Q: The target is an HTH hxlR-type domain-containing protein.

Target sequence: MGDRWKMLIVRDLLERTMRFGELQRSVGHISQKVLTQHLRALEESGLVHREVYAEVPPRVEYSLTELGRTLKPIHDTMAAWGNLYKKEISKA

Starting minibinder: MSKIAKLLGAKEPQFPRVLEKLAKKYGVSEKDVEELIKEHSDDFREINRNLEKIIKFRKGNKEAIKFFDLLFEDFFKFIALPVIKEMRKRKQ

Predicted starting complex, target first:
Amino acid sequence: MGDRWKMLIVRDLLERTMRFGELQRSVGHISQKVLTQHLRALEESGLVHREVYAEVPPRVEYSLTELGRTLKPIHDTMAAWGNLYKKEISKA
Amino acid sequence: MSKIAKLLGAKEPQFPRVLEKLAKKYGVSEKDVEELIKEHSDDFREINRNLEKIIKFRKGNKEAIKFFDLLFEDFFKFIALPVIKEMRKRKQ
Repeated sequence: MGDRWKMLIVRDLLERTMRFGELQRSVGHISQKVLTQHLRALEESGLVHREVYAEVPPRVEYSLTELGRTLKPIHDTMAAWGNLYKKEISKA
Repeated sequence: MSKIAKLLGAKEPQFPRVLEKLAKKYGVSEKDVEELIKEHSDDFREINRNLEKIIKFRKGNKEAIKFFDLLFEDFFKFIALPVIKEMRKRKQ
């Protein structure tokens, strides 16, 4: 399940740069604690970039690194696998 | 040049080897995997091509390949195995 959270986060960041709250709403059904854990893991692996803009209060944004954007084919693979599941299971 | 590799149209060994390894790990015959691929040939060939793009474009990109391996095992467990089980039921 944790790896699925990371894929959903990557899916949404492939669309655009997001703030924490935007990402939490976009992914859906994820707690703040779990989202924080996965964003930290993705940042540590070099896939996500966290940018802090010096404002009052500070604005924090998340985006994919250049390496992170190479995950688009993997995202497409996830979507194809989901379609396989729907095709076989929904036929029953 | 395994039968699985031929069915995938694979030019690189990575996806066929992962499928063979996971089939062995979860006690699924290579025949069952071959039948799954035949039933969903376009989807599996697309998945293979997407992985080959990552390898070709990012030669030596260990983080992206490692991330794919982790996610693919989860998808094998939660999608491929239920689909294979359903296909077996329909043959009996």

All structures and binding outcomes here are computer predictions, not measurements.

The binder's Asn50, in helix 4, rests against target Pro73. With aspartate in place of Asn50, how does affinity compare?

A: Predicted affinity is comparable, so the starting design remains the incumbent. Aspartate is similar in size and keeps the Pro73 contact.

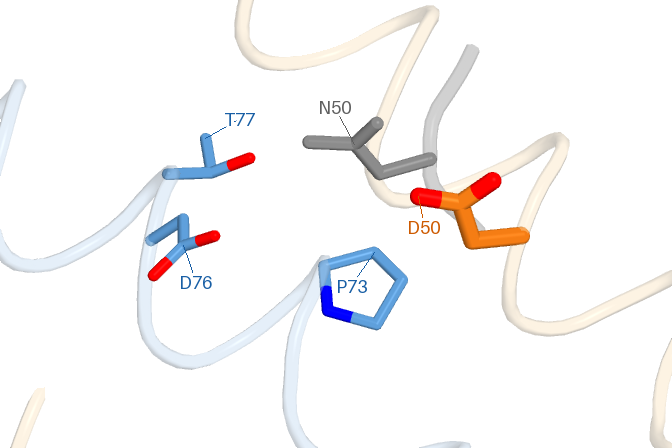
Aspartate (orange) in place of Asn50 (gray), with target Pro73, Asp76 and Thr77 in blue. These views use one predicted model apiece and draw its polar contacts as dashes; the text goes by what most predictions agree on, which may be fewer bonds.

Q: Val83, in binder helix 5, touches target Tyr85 and Glu88. Which way does binding move with leucine in place of Val83?

A: Neither way, in the prediction. Leucine loses Glu88 but keeps Tyr85, probably the more useful partner for a nonpolar side chain.

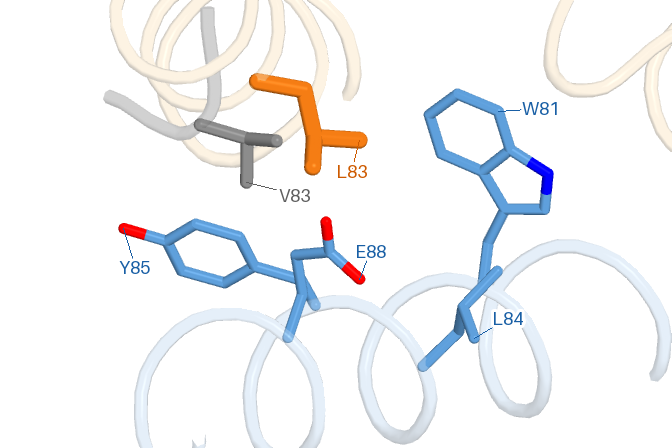
Leucine in place of Val83, with target Trp81, Leu84, Tyr85 and Glu88.

Q: Ile79, in the same helix, lies against target Trp81 and Tyr85. Does aspartate in place of Ile79 tighten or loosen the complex?

A: It tightens the modelled complex, and this variant becomes the incumbent. Asp79 touches target Trp81 and Gly82 and forms a salt bridge with Lys86, while binder His40 gains a hydrogen bond to Trp81. These gains plausibly outweigh a lost salt bridge between binder Arg90 and target Glu88.

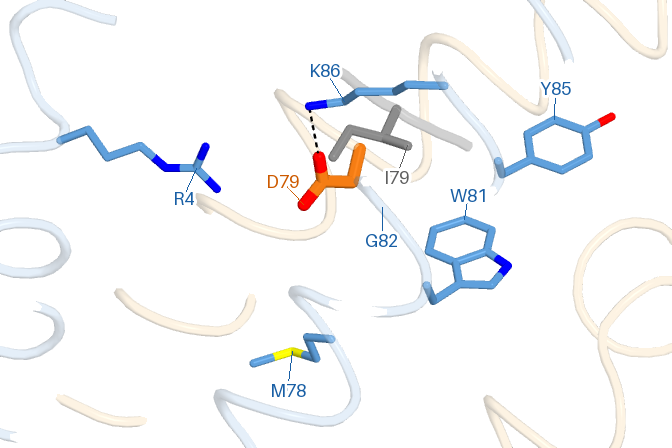
Aspartate in place of Ile79, with target Arg4, Met78, Trp81, Gly82, Tyr85 and Lys86.

Q: Besides making that hydrogen bond, the binder's loop residue His40 nestles against target Trp81 and Tyr85. What does isoleucine in place of His40 do to affinity?

A: It lowers predicted affinity sharply. No reliable bound arrangement emerges, so the new contacts are unknown. Isoleucine lacks histidine's flat ring and hydrogen-bonding nitrogens, and either loss could matter.

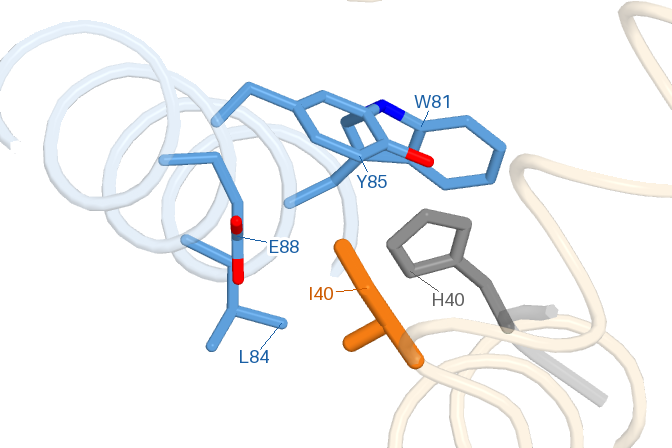
Isoleucine in place of His40, with target Trp81, Leu84, Tyr85 and Glu88.

Q: Leu51, in binder helix 4, contacts target Ile74. How would a variant with tyrosine in place of Leu51 compare?

A: Its expected affinity is roughly unchanged. Tyrosine only grazes Ile74, but binder Phe68 shifts onto that residue, perhaps compensating.

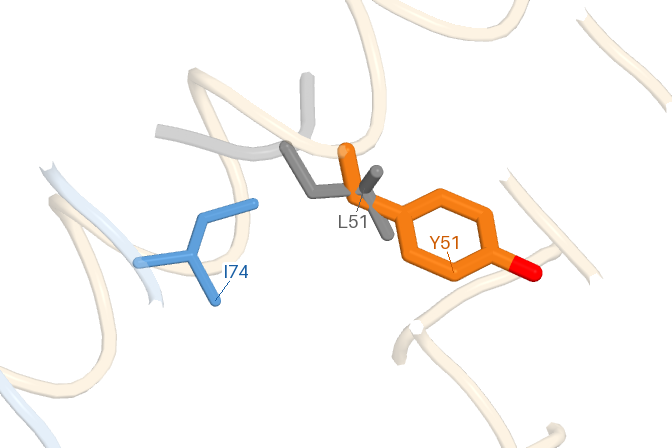
Tyrosine in place of Leu51, with target Ile74.

Q: Further along that helix, Ile54 meets target Thr70. In which direction does methionine in place of Ile54 take binding?

A: Upward: computed binding improves, and the mutation is kept. Methionine touches the same Thr70, so the contacts do not explain the gain. Its flexible, unbranched chain may simply fit better.

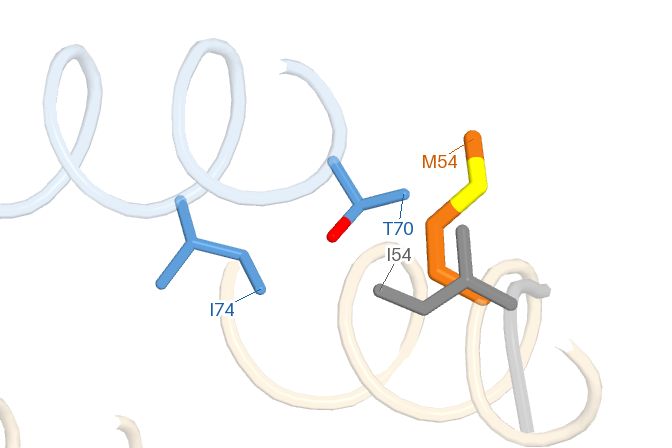
Methionine in place of Ile54, with target Thr70 and Ile74.

Q: Arg58, late in binder helix 4, only brushes target Leu67 and Thr70. Is the complex tighter or looser with glycine in place of Arg58?

A: Much tighter in the model, making this the incumbent. Glycine itself hardly reaches Leu67, but binder Met54 now meets target Leu71, binder Asn61 meets target Leu67, and binder Asp74 forms a salt bridge with target Arg11. Removing a long side chain may let its neighbours settle closer.

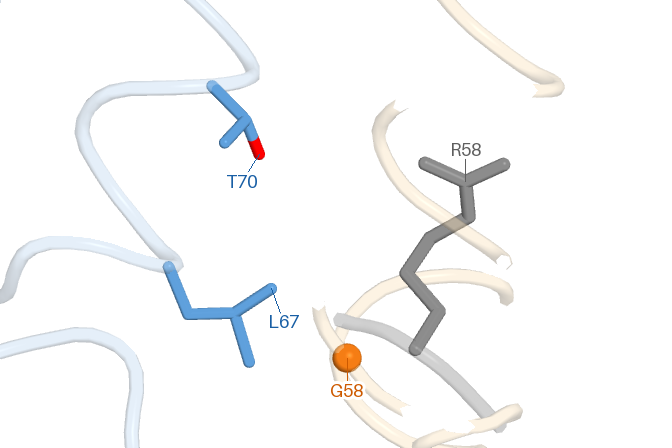
Glycine in place of Arg58, with target Leu67 and Thr70.

Q: The binder's loop residue Asn61 hydrogen-bonds to the backbone of target Ser45 and touches target Leu67. How does aspartate in place of Asn61 affect affinity?

A: It lowers the predicted affinity. Aspartate only skims both residues, and the hydrogen bond disappears, as does the salt bridge to target Arg11. Asparagine's amide probably donates to a backbone carbonyl, which a carboxylate cannot do.

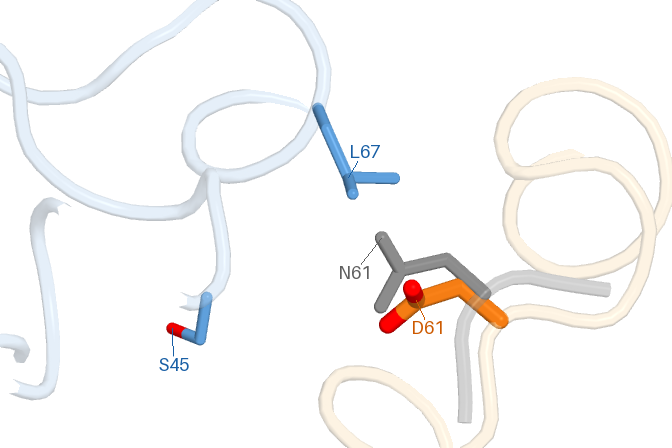
Aspartate in place of Asn61, with target Ser45 and Leu67.

Q: Phe57, in binder helix 4, lies across target Glu66, Leu67 and Thr70. Imagine tryptophan in place of Phe57: how does affinity compare?

A: It is predicted to be lower than the incumbent's. Tryptophan has the same partners, so the cause is unclear, though its larger ring may fit awkwardly.

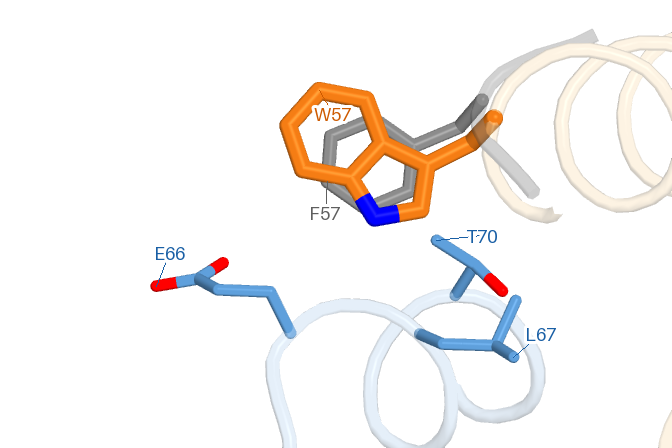
Tryptophan in place of Phe57, with target Glu66, Leu67 and Thr70.

Q: Against that same patch, which way does binding go with asparagine in place of Phe57?

A: Modelled binding holds about level, and phenylalanine stays. Asparagine scarcely reaches target Leu67 and Thr70, suggesting that this position tolerates losing bulk better than gaining it.

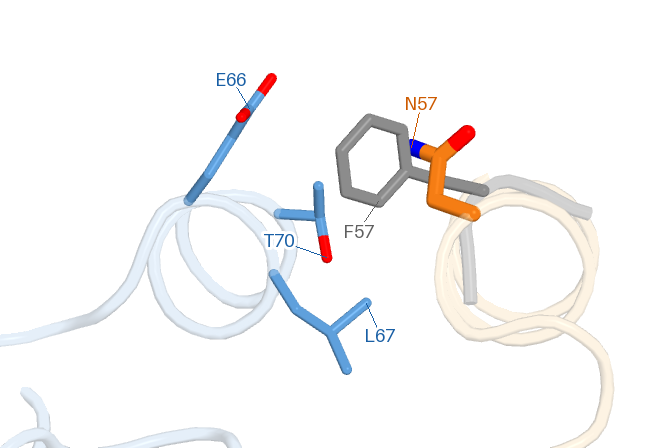
Asparagine in place of Phe57, with target Glu66, Leu67 and Thr70.

Q: The binder's Phe67, in helix 5, sits among target Lys6, Met7, Val10, Leu47 and Leu71. Does isoleucine in place of Phe67 tighten or loosen the complex?

A: It tightens the predicted complex and is carried forward. Isoleucine keeps all those partners except Leu47. Binder Glu63 takes up that contact and forms a salt bridge with target Lys6, though it also nears the like-charged target Asp3. The smaller hydrophobic side chain may make room for this arrangement.

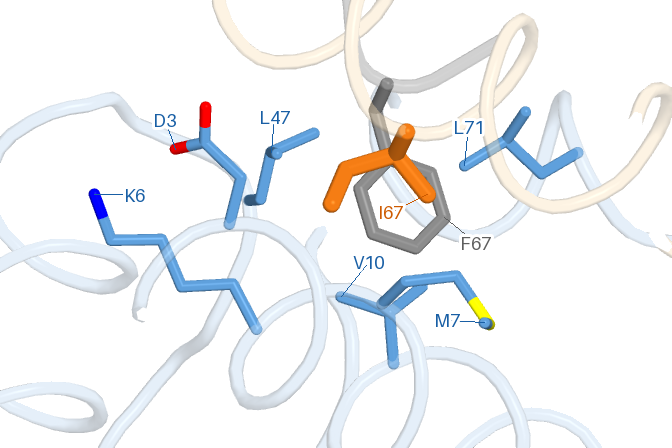
Isoleucine in place of Phe67, with target Asp3, Lys6, Met7, Val10, Leu47 and Leu71.

Q: Binder Asn50 now touches target Pro73 and Ile74. What does methionine in place of Asn50 do to affinity?

A: It leaves computed affinity about the same. Methionine also reaches target Thr77, but binder Asp43 loses that contact, so the exchange may cancel out.

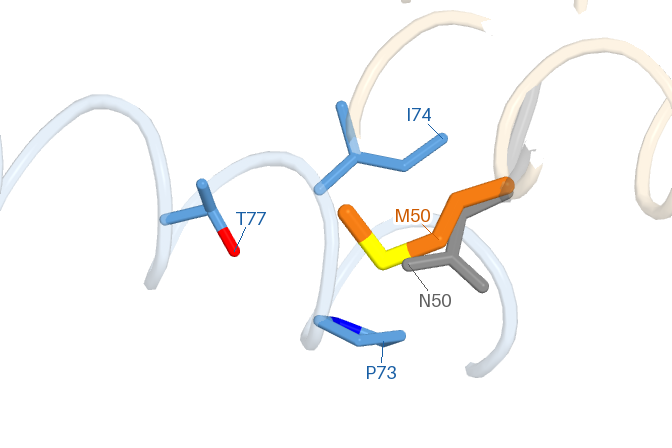
Methionine in place of Asn50, with target Pro73, Ile74 and Thr77.

Q: Asp43, early in binder helix 4, contacts target Thr77 and Trp81. How would proline in place of Asp43 compare?

A: Expected affinity is similar. Proline keeps Trp81, while binder Glu46 gains a hydrogen bond to Thr77. Helices often tolerate proline near their start, which may apply here.

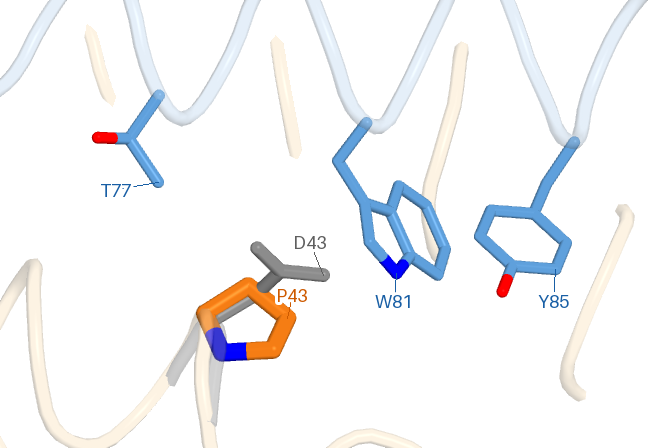
Proline in place of Asp43, with target Thr77, Trp81 and Tyr85.

Q: Phe15, in binder helix 2, has no consistent contact with the target. Does binding rise or fall with leucine in place of Phe15?

A: No shift is predicted. Leucine makes no lasting contact either, presumably because the position lies away from the interface.

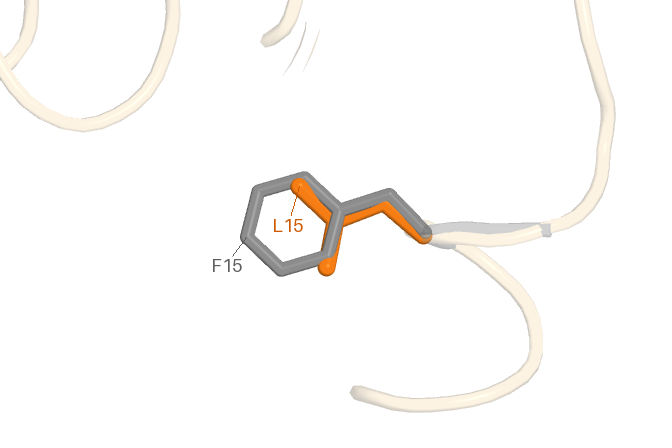
Leucine in place of Phe15, with no target residue near enough to draw.

Q: Binder Leu51 now only grazes target Ile74. Is the complex tighter or looser with aspartate in place of Leu51?

A: Far looser, as modelled. Aspartate grazes Ile74 too, so the contacts offer little explanation. A charge may be costly in nonpolar surroundings that earlier accept uncharged tyrosine, or it may disturb the binder's own packing.

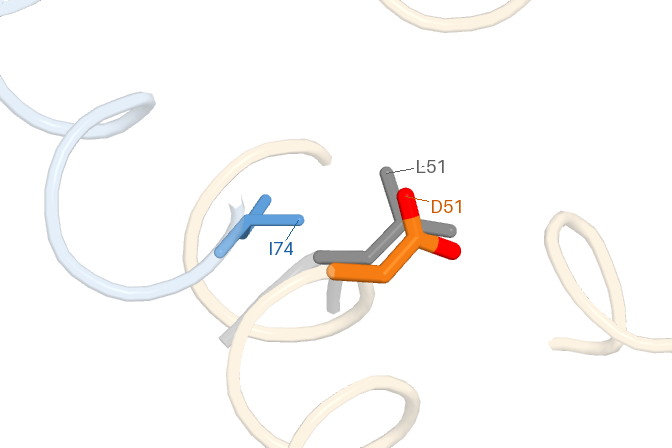
Aspartate in place of Leu51, with target Ile74.

Q: Binder Asn61 still holds the target's Ser45 backbone and Leu67. What happens to affinity with valine in place of Asn61?

A: Predicted affinity falls. Valine makes no sustained contact with the target. Like aspartate, its side chain cannot donate a hydrogen bond, which again points to the amide.

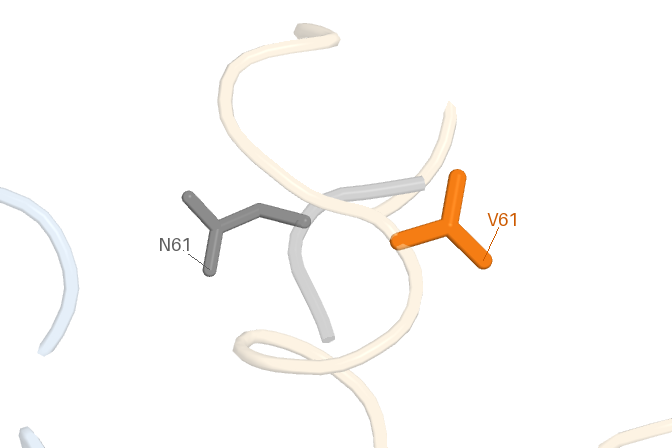
Valine in place of Asn61, with the old binder overlaid on the new pose and no target residue near enough to draw.

Q: Leu36, in binder helix 3, leans on target Trp81. How does a variant with methionine in place of Leu36 compare?

A: Its computed affinity is comparable. Methionine also meets Trp81, so either nonpolar side chain seems to serve.

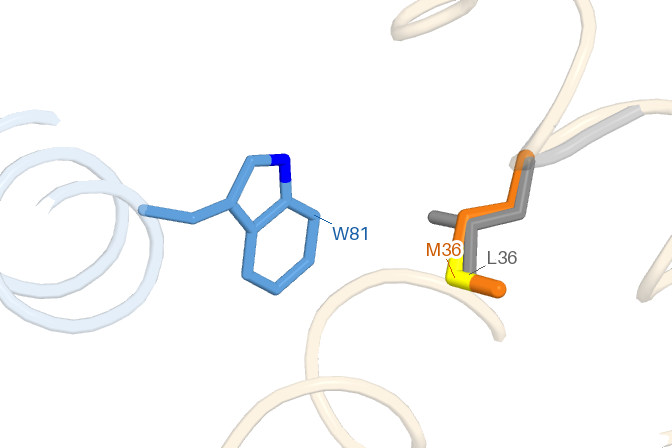
Methionine in place of Leu36, with target Trp81.

Q: Pro82, in binder helix 5, lightly brushes target Ile89. Which way does glutamate in place of Pro82 move binding?

A: Predicted binding hardly moves. Glutamate finds no regular partner, and the faint contact it gives up probably matters little.

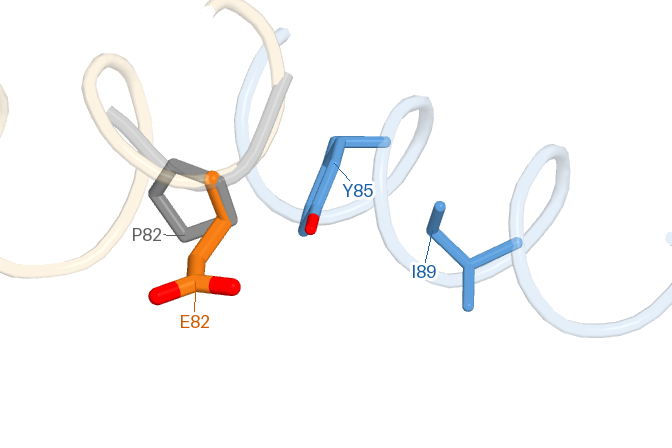
Glutamate in place of Pro82, with target Tyr85 and Ile89.

Q: Which design ranks best overall?

A: The one with methionine in place of Ile54, glycine in place of Arg58, isoleucine in place of Phe67 and aspartate in place of Ile79. It is predicted to bind far better than the start, with a confidently modelled interface.

Its sequence: MSKIAKLLGAKEPQFPRVLEKLAKKYGVSEKDVEELIKEHSDDFREINRNLEKMIKFGKGNKEAIKIFDLLFEDFFKFDALPVIKEMRKRKQ

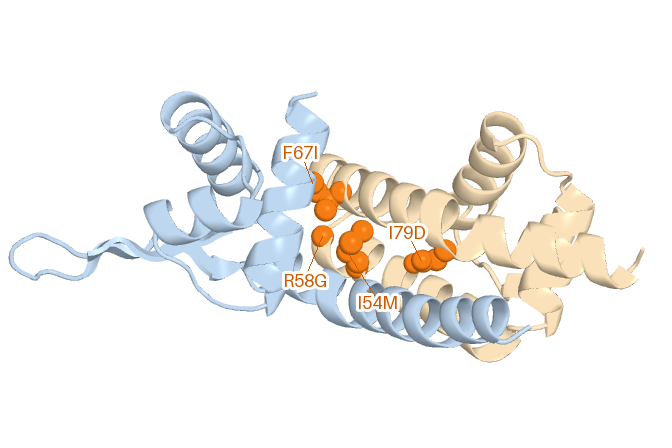
The final complex, with the target pale blue, the binder pale orange and side chains that differ from the start as orange spheres.

Q: What does this target want from a binder?

A: The predictions favor nonpolar packing against its helices, supported by well-placed polar groups. On the binder, that means histidine at 40 to hydrogen-bond with target Trp81, asparagine at 61 for the target's Ser45 backbone, and aspartate at 79 to pair with target Lys86. They also favor flexible methionine at 54 against target Thr70 and Leu71, tiny glycine at 58, and compact isoleucine at 67 beside target Met7 and Val10. Binder Phe44, Ile47 and Phe75 cover the target's Met78 and Trp81 patch, though no variant tests them.

Binder positions 15, 36, 43, 50, 82 and 83 tolerate the mutations tried. The predictions disfavor giving up the hydrogen-bonding side chains at 40 or 61, enlarging the ring at 57, and putting a negative charge at 51.